# Fitting a nanobody to a charged and hydrophobic surface of a DUF1244 protein

The site on this DUF1244 domain-containing protein from Erythrobacteraceae poses a problem of mixed chemistry. Lysine, arginine and aspartate sit close together, while methionine, leucine and isoleucine form nonpolar patches nearby. A binder has to cover those patches without stranding a charge.

Target sequence, possibly one domain of the protein: MSDTQDPLDMLPDDVAADAFRRLVRHLQHRHDAQNIDLMGLSGFCRNCLADWIRDAGYDGSKDQARELIHGMPMDEWKATRQTEATPEQLDRMKASVAKNA

Starting nanobody (VHH): QVQLVESGGGSVQAGGSLRLSCAASGYTLSDYAVGWFRQAPGKEREGVAALNDDLGYTYYADSVKGRFTVSLDNAKNTVYLQMNSLKPEDTALYYCAAMKGRYGEPLRVEDYAYWGQGTQVTVSA

A model of the two together, with the target as the first chain:
């Protein structure tokens, strides 16, 4: 608190929560965007968001968090939305995650 | 407590096959990358194969591509390495490993947090 305050910390909690819910709903709508594509572009994906809400205190199981973020059970997502990664997607993901360090 | 336990190692003649297993407890193998690594005497540990069920990929080192297959049995929380057309160069201690997060390269040793004790594979000419 007494250190240099990150401007993001000044964003009111309810504003941040509303924006986060909008982000999640957008990602649920864009089911064409594969988690490996998101990893390749930005170094995180829907699975990361599920982990982050649990890190922040969400009381549900990992499966429940993943379902909340994906908008459907993970077994259904894998069966109906997820495709096997291509070599190009893997190469982009590899290059991207190296930048997360 | 995360534990990874490898089994299935042994001795085989060149051209033969072995299937390695890695059973996990305290960790769900479908959650992040799980991989197989190996270390031959006098060499550094190297990545062999990796699988990430949540991202939908398998990945192989060039030296084993087409000969080795990694697979996951979610019900048994067990990952397998099917090794066919074995060569003396495949002789090594084989390790199962799992990542803690989403940020790792598939075959990079430094990106794996949990490791098994290893199972020996010996391929004679």
């Amino acid at each position: 608190m007494s250190d240099t305050q990150d401007p993001l910390d000044m964003l009111p909690d309810d504003v941040a929560a509303d924006a986060f819910r909008r982000l999640v709903r957008h990602l649920q709508h864009r089911h064409d965007a594969q988690n490996i594509d998101l990893m390749g572009l930005s170094g995180f994906c829907r699975n990361c968001l599920a982990d982050w809400i649990r890190d922040a205190g969400y009381d549900g199981s990992k499966d429940q968090a993943r379902e909340l973020i994906h908008g459907m059970p993970m077994d259904e997502w894998k069966a109906t939305r997820q495709t096997e990664a291509t070599p190009e997607q893997l190469d982009r993901m590899k290059a991207s995650v190296a930048k997360n360090a | 407590q995360v534990q990874l336990v490898e089994s299935g190692g042994g001795s085989v003649q060149a051209g033969g096959s072995l299937r390695l297993s890695c059973a996990a407890s305290g960790y769900t193998l479908s959650d992040y990358a799980v991989g197989w690594f190996r270390q031959a005497p006098g060499k550094e540990r190297e990545g062999v194969a990796a699988l990430n069920d949540d991202l939908g990929y398998t990945y192989y080192a060039d030296s084993v591509k087409g000969r080795f297959t990694v697979s996951l049995d979610n019900a048994k929380n067990t990952v397998y390495l099917q090794m066919n057309s074995l060569k003396p160069e495949d002789t090594a201690l084989y390790y199962c490993a799992a990542m803690k997060g989403r940020y790792g390269e598939p075959l990079r040793v430094e990106d794996y947090a949990y490791w098994g004790q290893g199972t020996q594979v010996t391929v004679s000419a």

Numbering is sequential along each chain and follows no antibody scheme. All structures and binding outcomes here are computed predictions, with no affinity measurements behind them.

At the start, the nanobody's CDR1 loop meets target D51, K62 and R66. CDR2 reaches from target K78 across I36 and M39 to L90 and K94, and CDR3 touches target N47, C48, K94 and N100. Each design carries mutations chosen by a script and is compared with the parent, the best design so far.

## Design 1

With D to Y at position 31 in CDR1 and D to A at position 54 in CDR2, predicted affinity goes up. Binder D31 forms salt bridges with target K62 and R66. Y31 instead rests against K62, D63 and R66, hydrogen bonding to D63 and, through backbone, to R66. Binder A54 gives up the aspartate's salt bridges to target R66 and K78 but makes a backbone hydrogen bond with N47, and binder Y103 gains a hydrogen bond to R66.

Packing and neutral hydrogen bonds apparently outweigh the lost charge pairs, though neither mutation can be credited alone. This design becomes the parent.

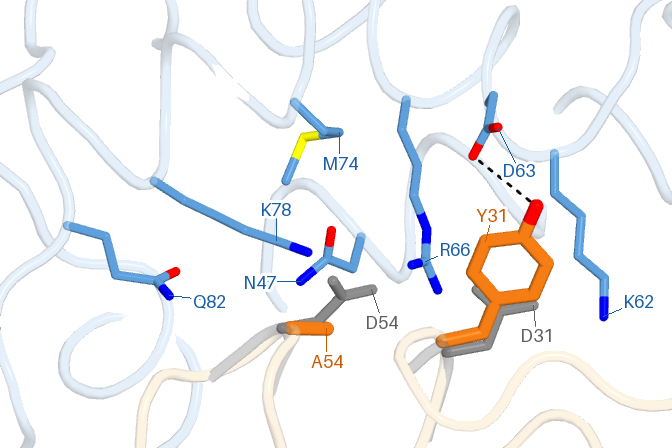
D31Y and D54A near target N47, K62, D63, R66 and K78, with old side chains gray, new ones orange and target residues blue. Dashes in these pictures mark polar contacts in a single prediction; some don't hold up in repeat predictions, and the text doesn't count them.

## Design 2

For Y to E at position 31, the predicted change in binding is a large decrease. Glutamate pairs with target K62 but loses the tyrosine's contacts with D63 and R66, and binder L55 slips off target I36. The ring probably suits this mixed-charge patch better than a carboxylate, which D63 may repel. Y31 stays.

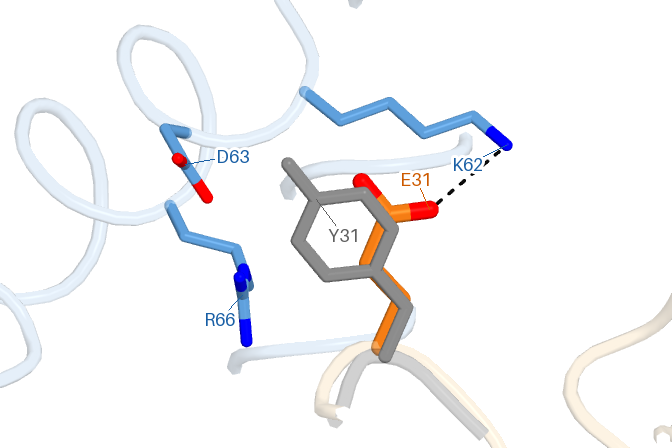
Y31E beside target K62, D63 and R66.

## Design 3

Under G to K at position 104, modelled affinity falls sharply. This CDR3 glycine only grazes target M93 and V97, yet the lysine design has no reliable binding pose. A long, charged side chain may fit poorly beside these nonpolar residues, or the loop may need glycine's flexibility.

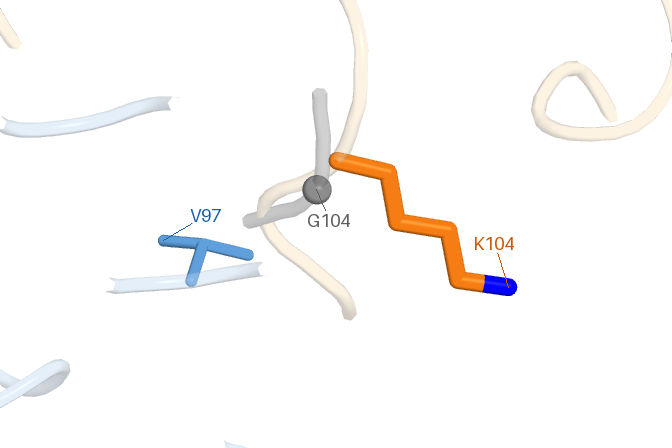
G104K beside target V97.

## Design 4

Y to G at position 57 reduces predicted target engagement relative to the parent. The CDR2 tyrosine lies against target L90 and M93, whereas glycine just brushes A85 and L90. Binder Y59 and Y103 find new hydrogen bonds, but binder D53, Y59 and P106 lose contacts with target K78, K94 and M93, respectively. Uncovering the nonpolar patch is the likely cost.

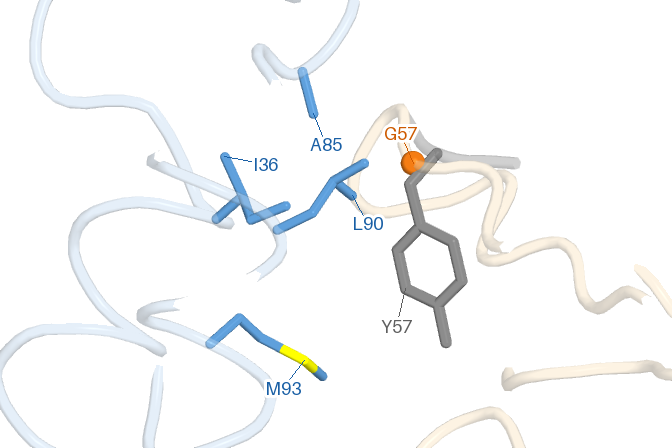
Y57G among target I36, A85, L90 and M93.

## Design 5

What P in place of L at position 55 does is greatly weaken predicted binding. The CDR2 leucine nestles against target N35, I36 and M39; with proline, the nanobody cannot be placed with confidence. Proline has less reach and restricts the backbone, and either could disrupt the fit.

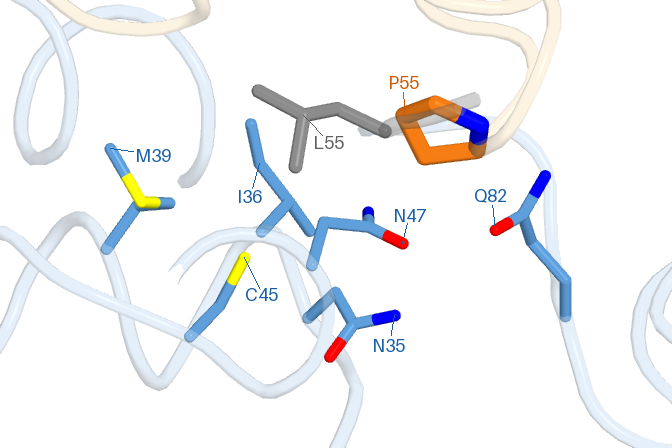
L55P, overlaid on the parent's pose, near target N35, I36 and M39.

## Design 6

The design with Y to R at position 31 and G to H at position 56 shows much poorer predicted binding. No dependable pose remains. In the parent, Y31 covers target K62, D63 and R66, and G56 shares a backbone hydrogen bond with target A85. Arginine could repel the basic residues and histidine could crowd the loop, but their effects cannot be separated.

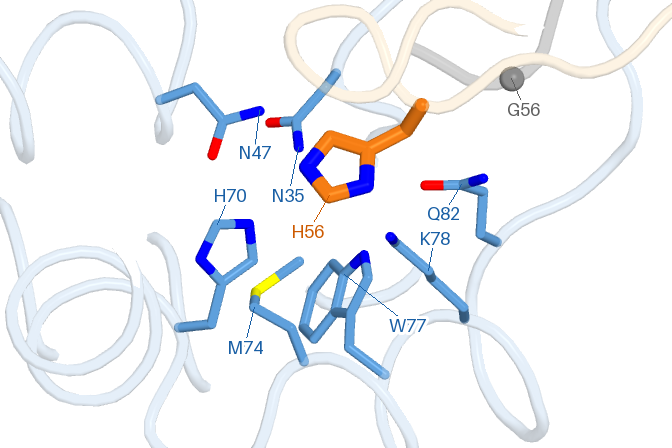
G56H with target N35, N47, W77, K78 and Q82.

## Design 7

With Y to S at position 32 and A back to D at position 54, predicted affinity goes down. Binder Y32 contacts and hydrogen bonds to target D51, while the short serine makes no lasting contact. Binder D54 recovers its salt bridges to target R66 and K78, and binder Y103 loses its hydrogen bond to R66. The aspartate may compete with Y103 for that arginine, although the serine could equally explain the decline.

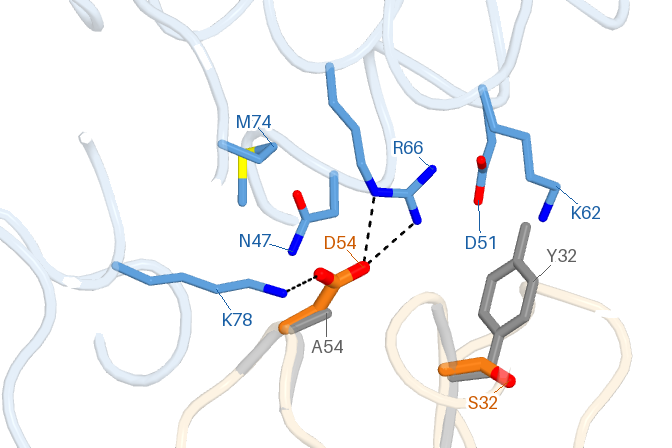
Y32S and A54D near target N47, D51, R66 and K78.

## Design 8

For G to K at position 56 with Y to M at position 57, the computed change in binding is a steep decrease. The parent's backbone bond to target A85 and its ring against L90 and M93 give way to an uncertain pose. Lysine may bring unwelcome charge near target K78, and methionine may cover the patch less well; either or both could be responsible.

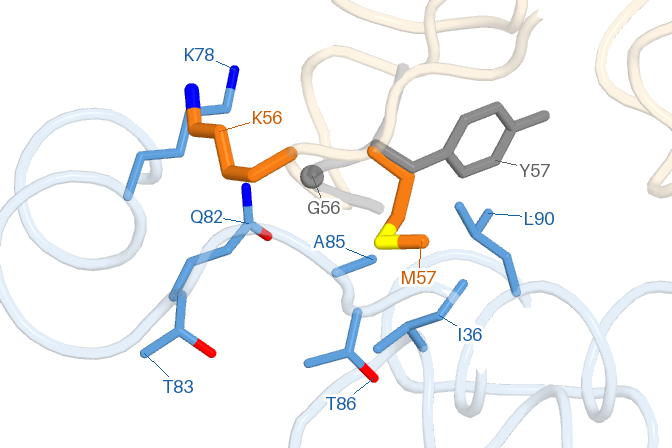
G56K and Y57M, overlaid on the parent's pose, near target K78, A85 and L90.

## Design 9

Under Y to K at position 103, expected affinity drops a long way. The CDR3 tyrosine sits against target M39, N47 and C48 and hydrogen bonds to R66. The lysine design yields no trustworthy complex, plausibly because it removes a broad packing surface and puts positive charge near that arginine.

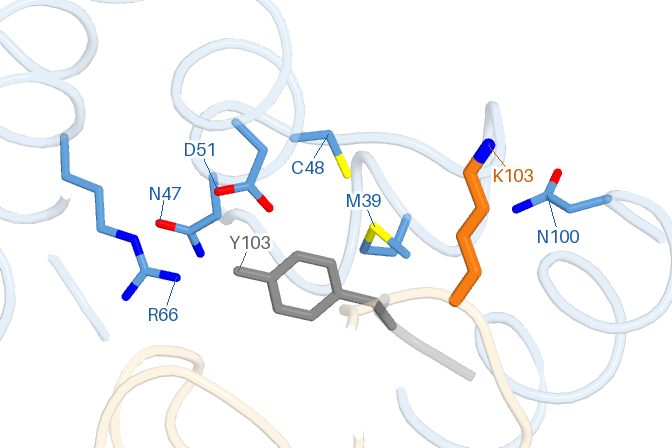
Y103K, overlaid on the parent's pose, with target M39, N47, C48 and R66.

## Design 10

L to T at position 55 with E to L at position 105 greatly reduces predicted engagement, leaving the pose unresolved. Threonine is shorter and more polar than the leucine that meets target I36 and M39. Binder E105, in CDR3, makes only glancing contact with target K94, V97 and A98. Lost packing at position 55 is plausible, but the second mutation may matter as much.

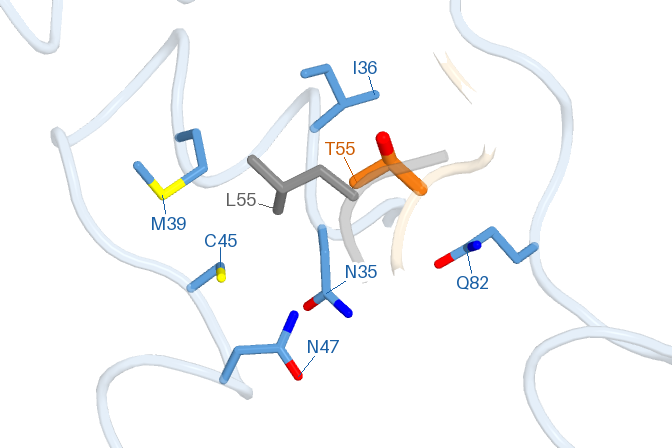
L55T, overlaid on the parent's pose, beside target N35, I36 and M39.

## Design 11

Together, L to S at position 55 and T to I at position 58 cut predicted binding severely. The model settles on no clear pose. Serine offers target I36 and M39 little nonpolar surface, while binder T58 in CDR2 merely skims target E84 and L90. Every replacement of L55 so far points toward keeping leucine, though only proline is tested alone.

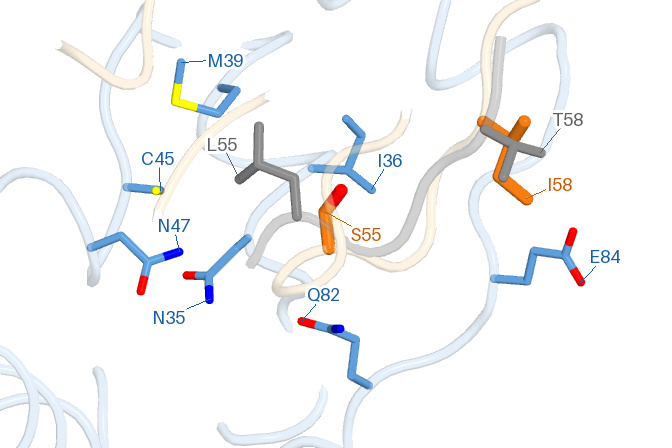
L55S and T58I, overlaid on the parent's pose, near target I36, M39 and E84.

## Design 12

The design with Y to W at position 32 and Y to F at position 103 shows far poorer modelled binding. Binder W32 still touches target D51, and binder F103 keeps M39, N47 and C48 while adding C45. However, the tyrosines' hydrogen bonds to target D51 and R66 both disappear. Aromatic packing seems unable to compensate, though the cost of each mutation is unknown.

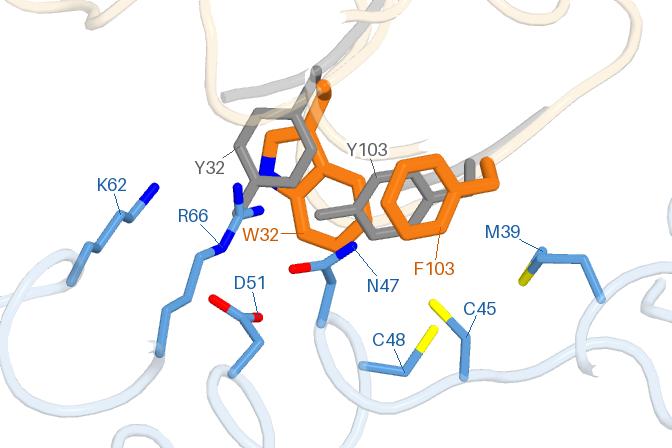
Y32W and Y103F among target M39, C45, N47, C48, D51 and R66.

## Design 13

With E to Q at position 105, predicted affinity goes down sharply. The glutamate has only marginal contact with target K94, V97 and A98, yet the similarly sized amide leaves no convincing pose. The contacts do not explain this. Longer-range attraction to K94 or support for the CDR3 loop are possibilities.

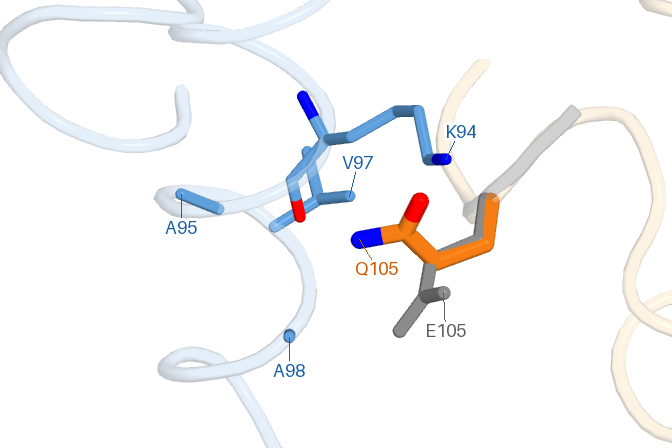
E105Q, overlaid on the parent's pose, beside target K94, V97 and A98.

## Design 14

For D to Y at position 53, the predicted change in binding is a large decrease. The CDR2 tyrosine keeps the contact with target K78 and the backbone hydrogen bond to Q82, and adds a hydrogen bond to D75. It loses the salt bridge to K78, suggesting that charge pairing matters here. The same exchange accompanies a predicted gain at position 31, so it is no general rule.

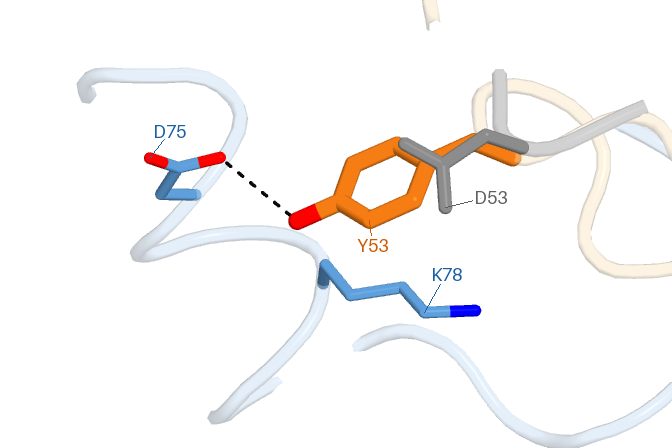
D53Y beside target D75 and K78.

## Design 15

Under Y to E at position 59, predicted affinity goes up. The CDR2 tyrosine touches target L90 and hydrogen bonds to K94. Glutamate lies against both and forms a salt bridge with K94, while binder Y57 gains contact with target I36. The likely benefit is charge complementarity without giving up L90. This design becomes the parent, carrying Y31, A54 and E59.

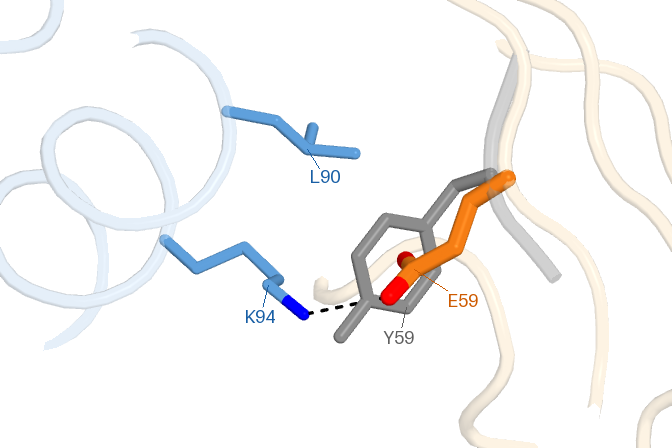
Y59E beside target L90 and K94.

## Design 16

Y to L at position 103 reduces predicted engagement relative to the new parent. Here the tyrosine contacts target M39, C48 and N100, with no hydrogen bond to R66. Leucine retains only N100, so the position seems to need the ring's reach as well as a nonpolar surface.

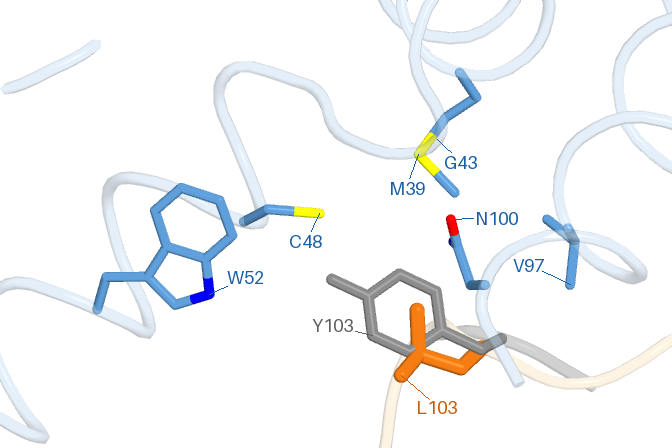
Y103L among target M39, C48 and N100.

## Design 17

Changing G to N at position 56 leaves predicted binding about as it was. Asparagine preserves the backbone bond to target A85, lies along Q82, T83 and E84, and hydrogen bonds to the T83 backbone. A modest, neutral side chain evidently fits, though the cost of desolvating it may offset the added contacts. The parent keeps G56.

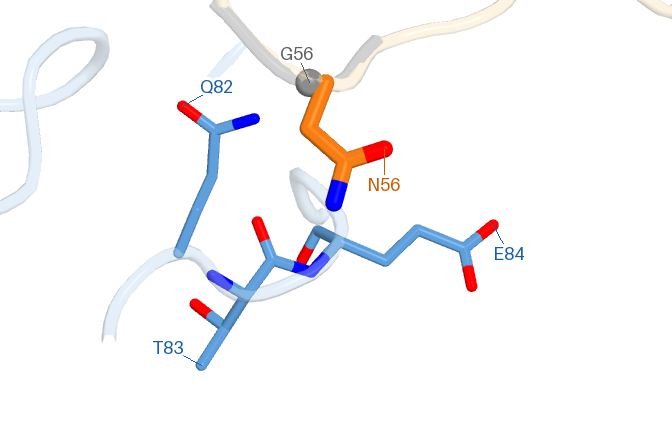
G56N beside target Q82, T83 and E84.

## Design 18

The design with R to V at position 102 shows essentially unchanged predicted binding. The CDR3 arginine contacts target N47 and C48 and pairs with D51, but sits near the like-charged R66. Valine removes both attraction and repulsion, keeps N47 and C48, and adds M39. Binder Y103 loses target M39 and gains a hydrogen bond to W52. These exchanges appear to cancel, and R102 stays.

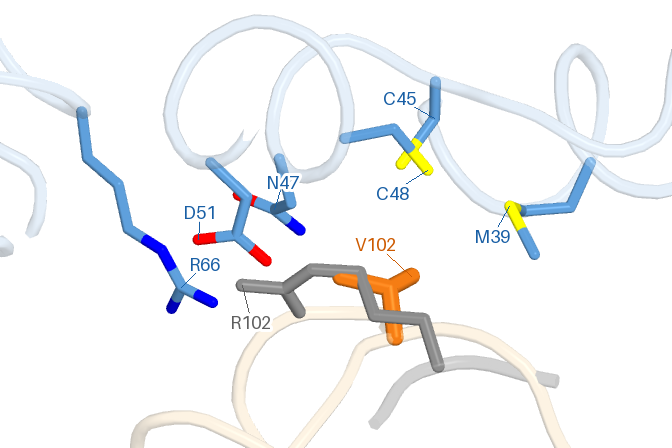
R102V among target M39, N47, C48, D51 and R66.

## Design 19

With Y to K at position 31 and Y to I at position 57, predicted affinity falls steeply. No credible pose emerges. Lysine would face target K62 and R66 with like charge, and isoleucine may not span I36, L90 and M93 as the ring does. Neither mutation is isolated, and the parent stands.

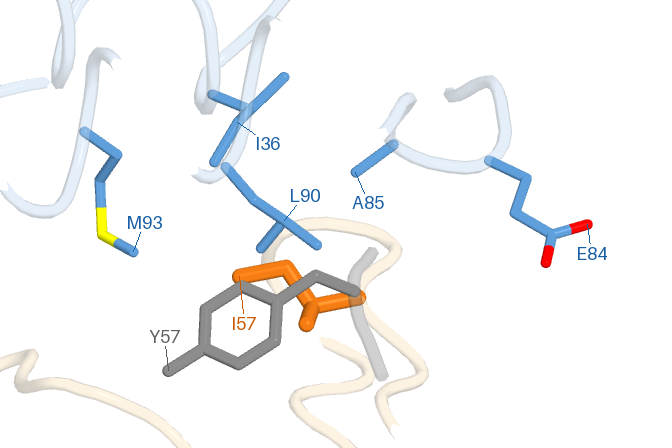
Y57I near target I36, A85, L90 and M93.

## What this target wants from a binder

The best design overall is design 15, with D to Y at position 31, D to A at position 54 and Y to E at position 59. It has a confidently modelled interface and is predicted to bind far better than the start.

Final sequence: QVQLVESGGGSVQAGGSLRLSCAASGYTLSYYAVGWFRQAPGKEREGVAALNDALGYTEYADSVKGRFTVSLDNAKNTVYLQMNSLKPEDTALYYCAAMKGRYGEPLRVEDYAYWGQGTQVTVSA

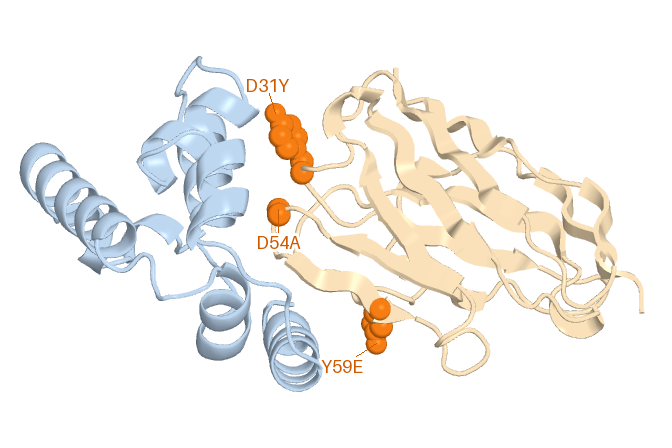
The final complex, with the target pale blue, the binder pale orange and side chains that differ from the start as orange spheres.

The predictions favor a nonpolar core: binder L55 against target I36 and M39, Y57 across I36, L90 and M93, and Y103 against M39 and C48. Around it, they favor acidic side chains facing particular lysines, with binder D53 at target K78 and E59 at K94. The mixed patch of target K62, D63 and R66 is better served by tyrosine at binder position 31 than by glutamate. Binder A54 and Y32 are worth keeping, although both are tested only in paired mutations.

Binder position 56 accepts glycine or asparagine, each bonded to the target's A85 backbone, and position 102 accepts arginine or valine. The predictions argue against shrinking the core side chains, removing the charge at binder position 53, or introducing basic residues at 103 or 104 and possibly at 31 or 56. They also favor leaving binder G104 and E105 in place, however lightly these touch the target.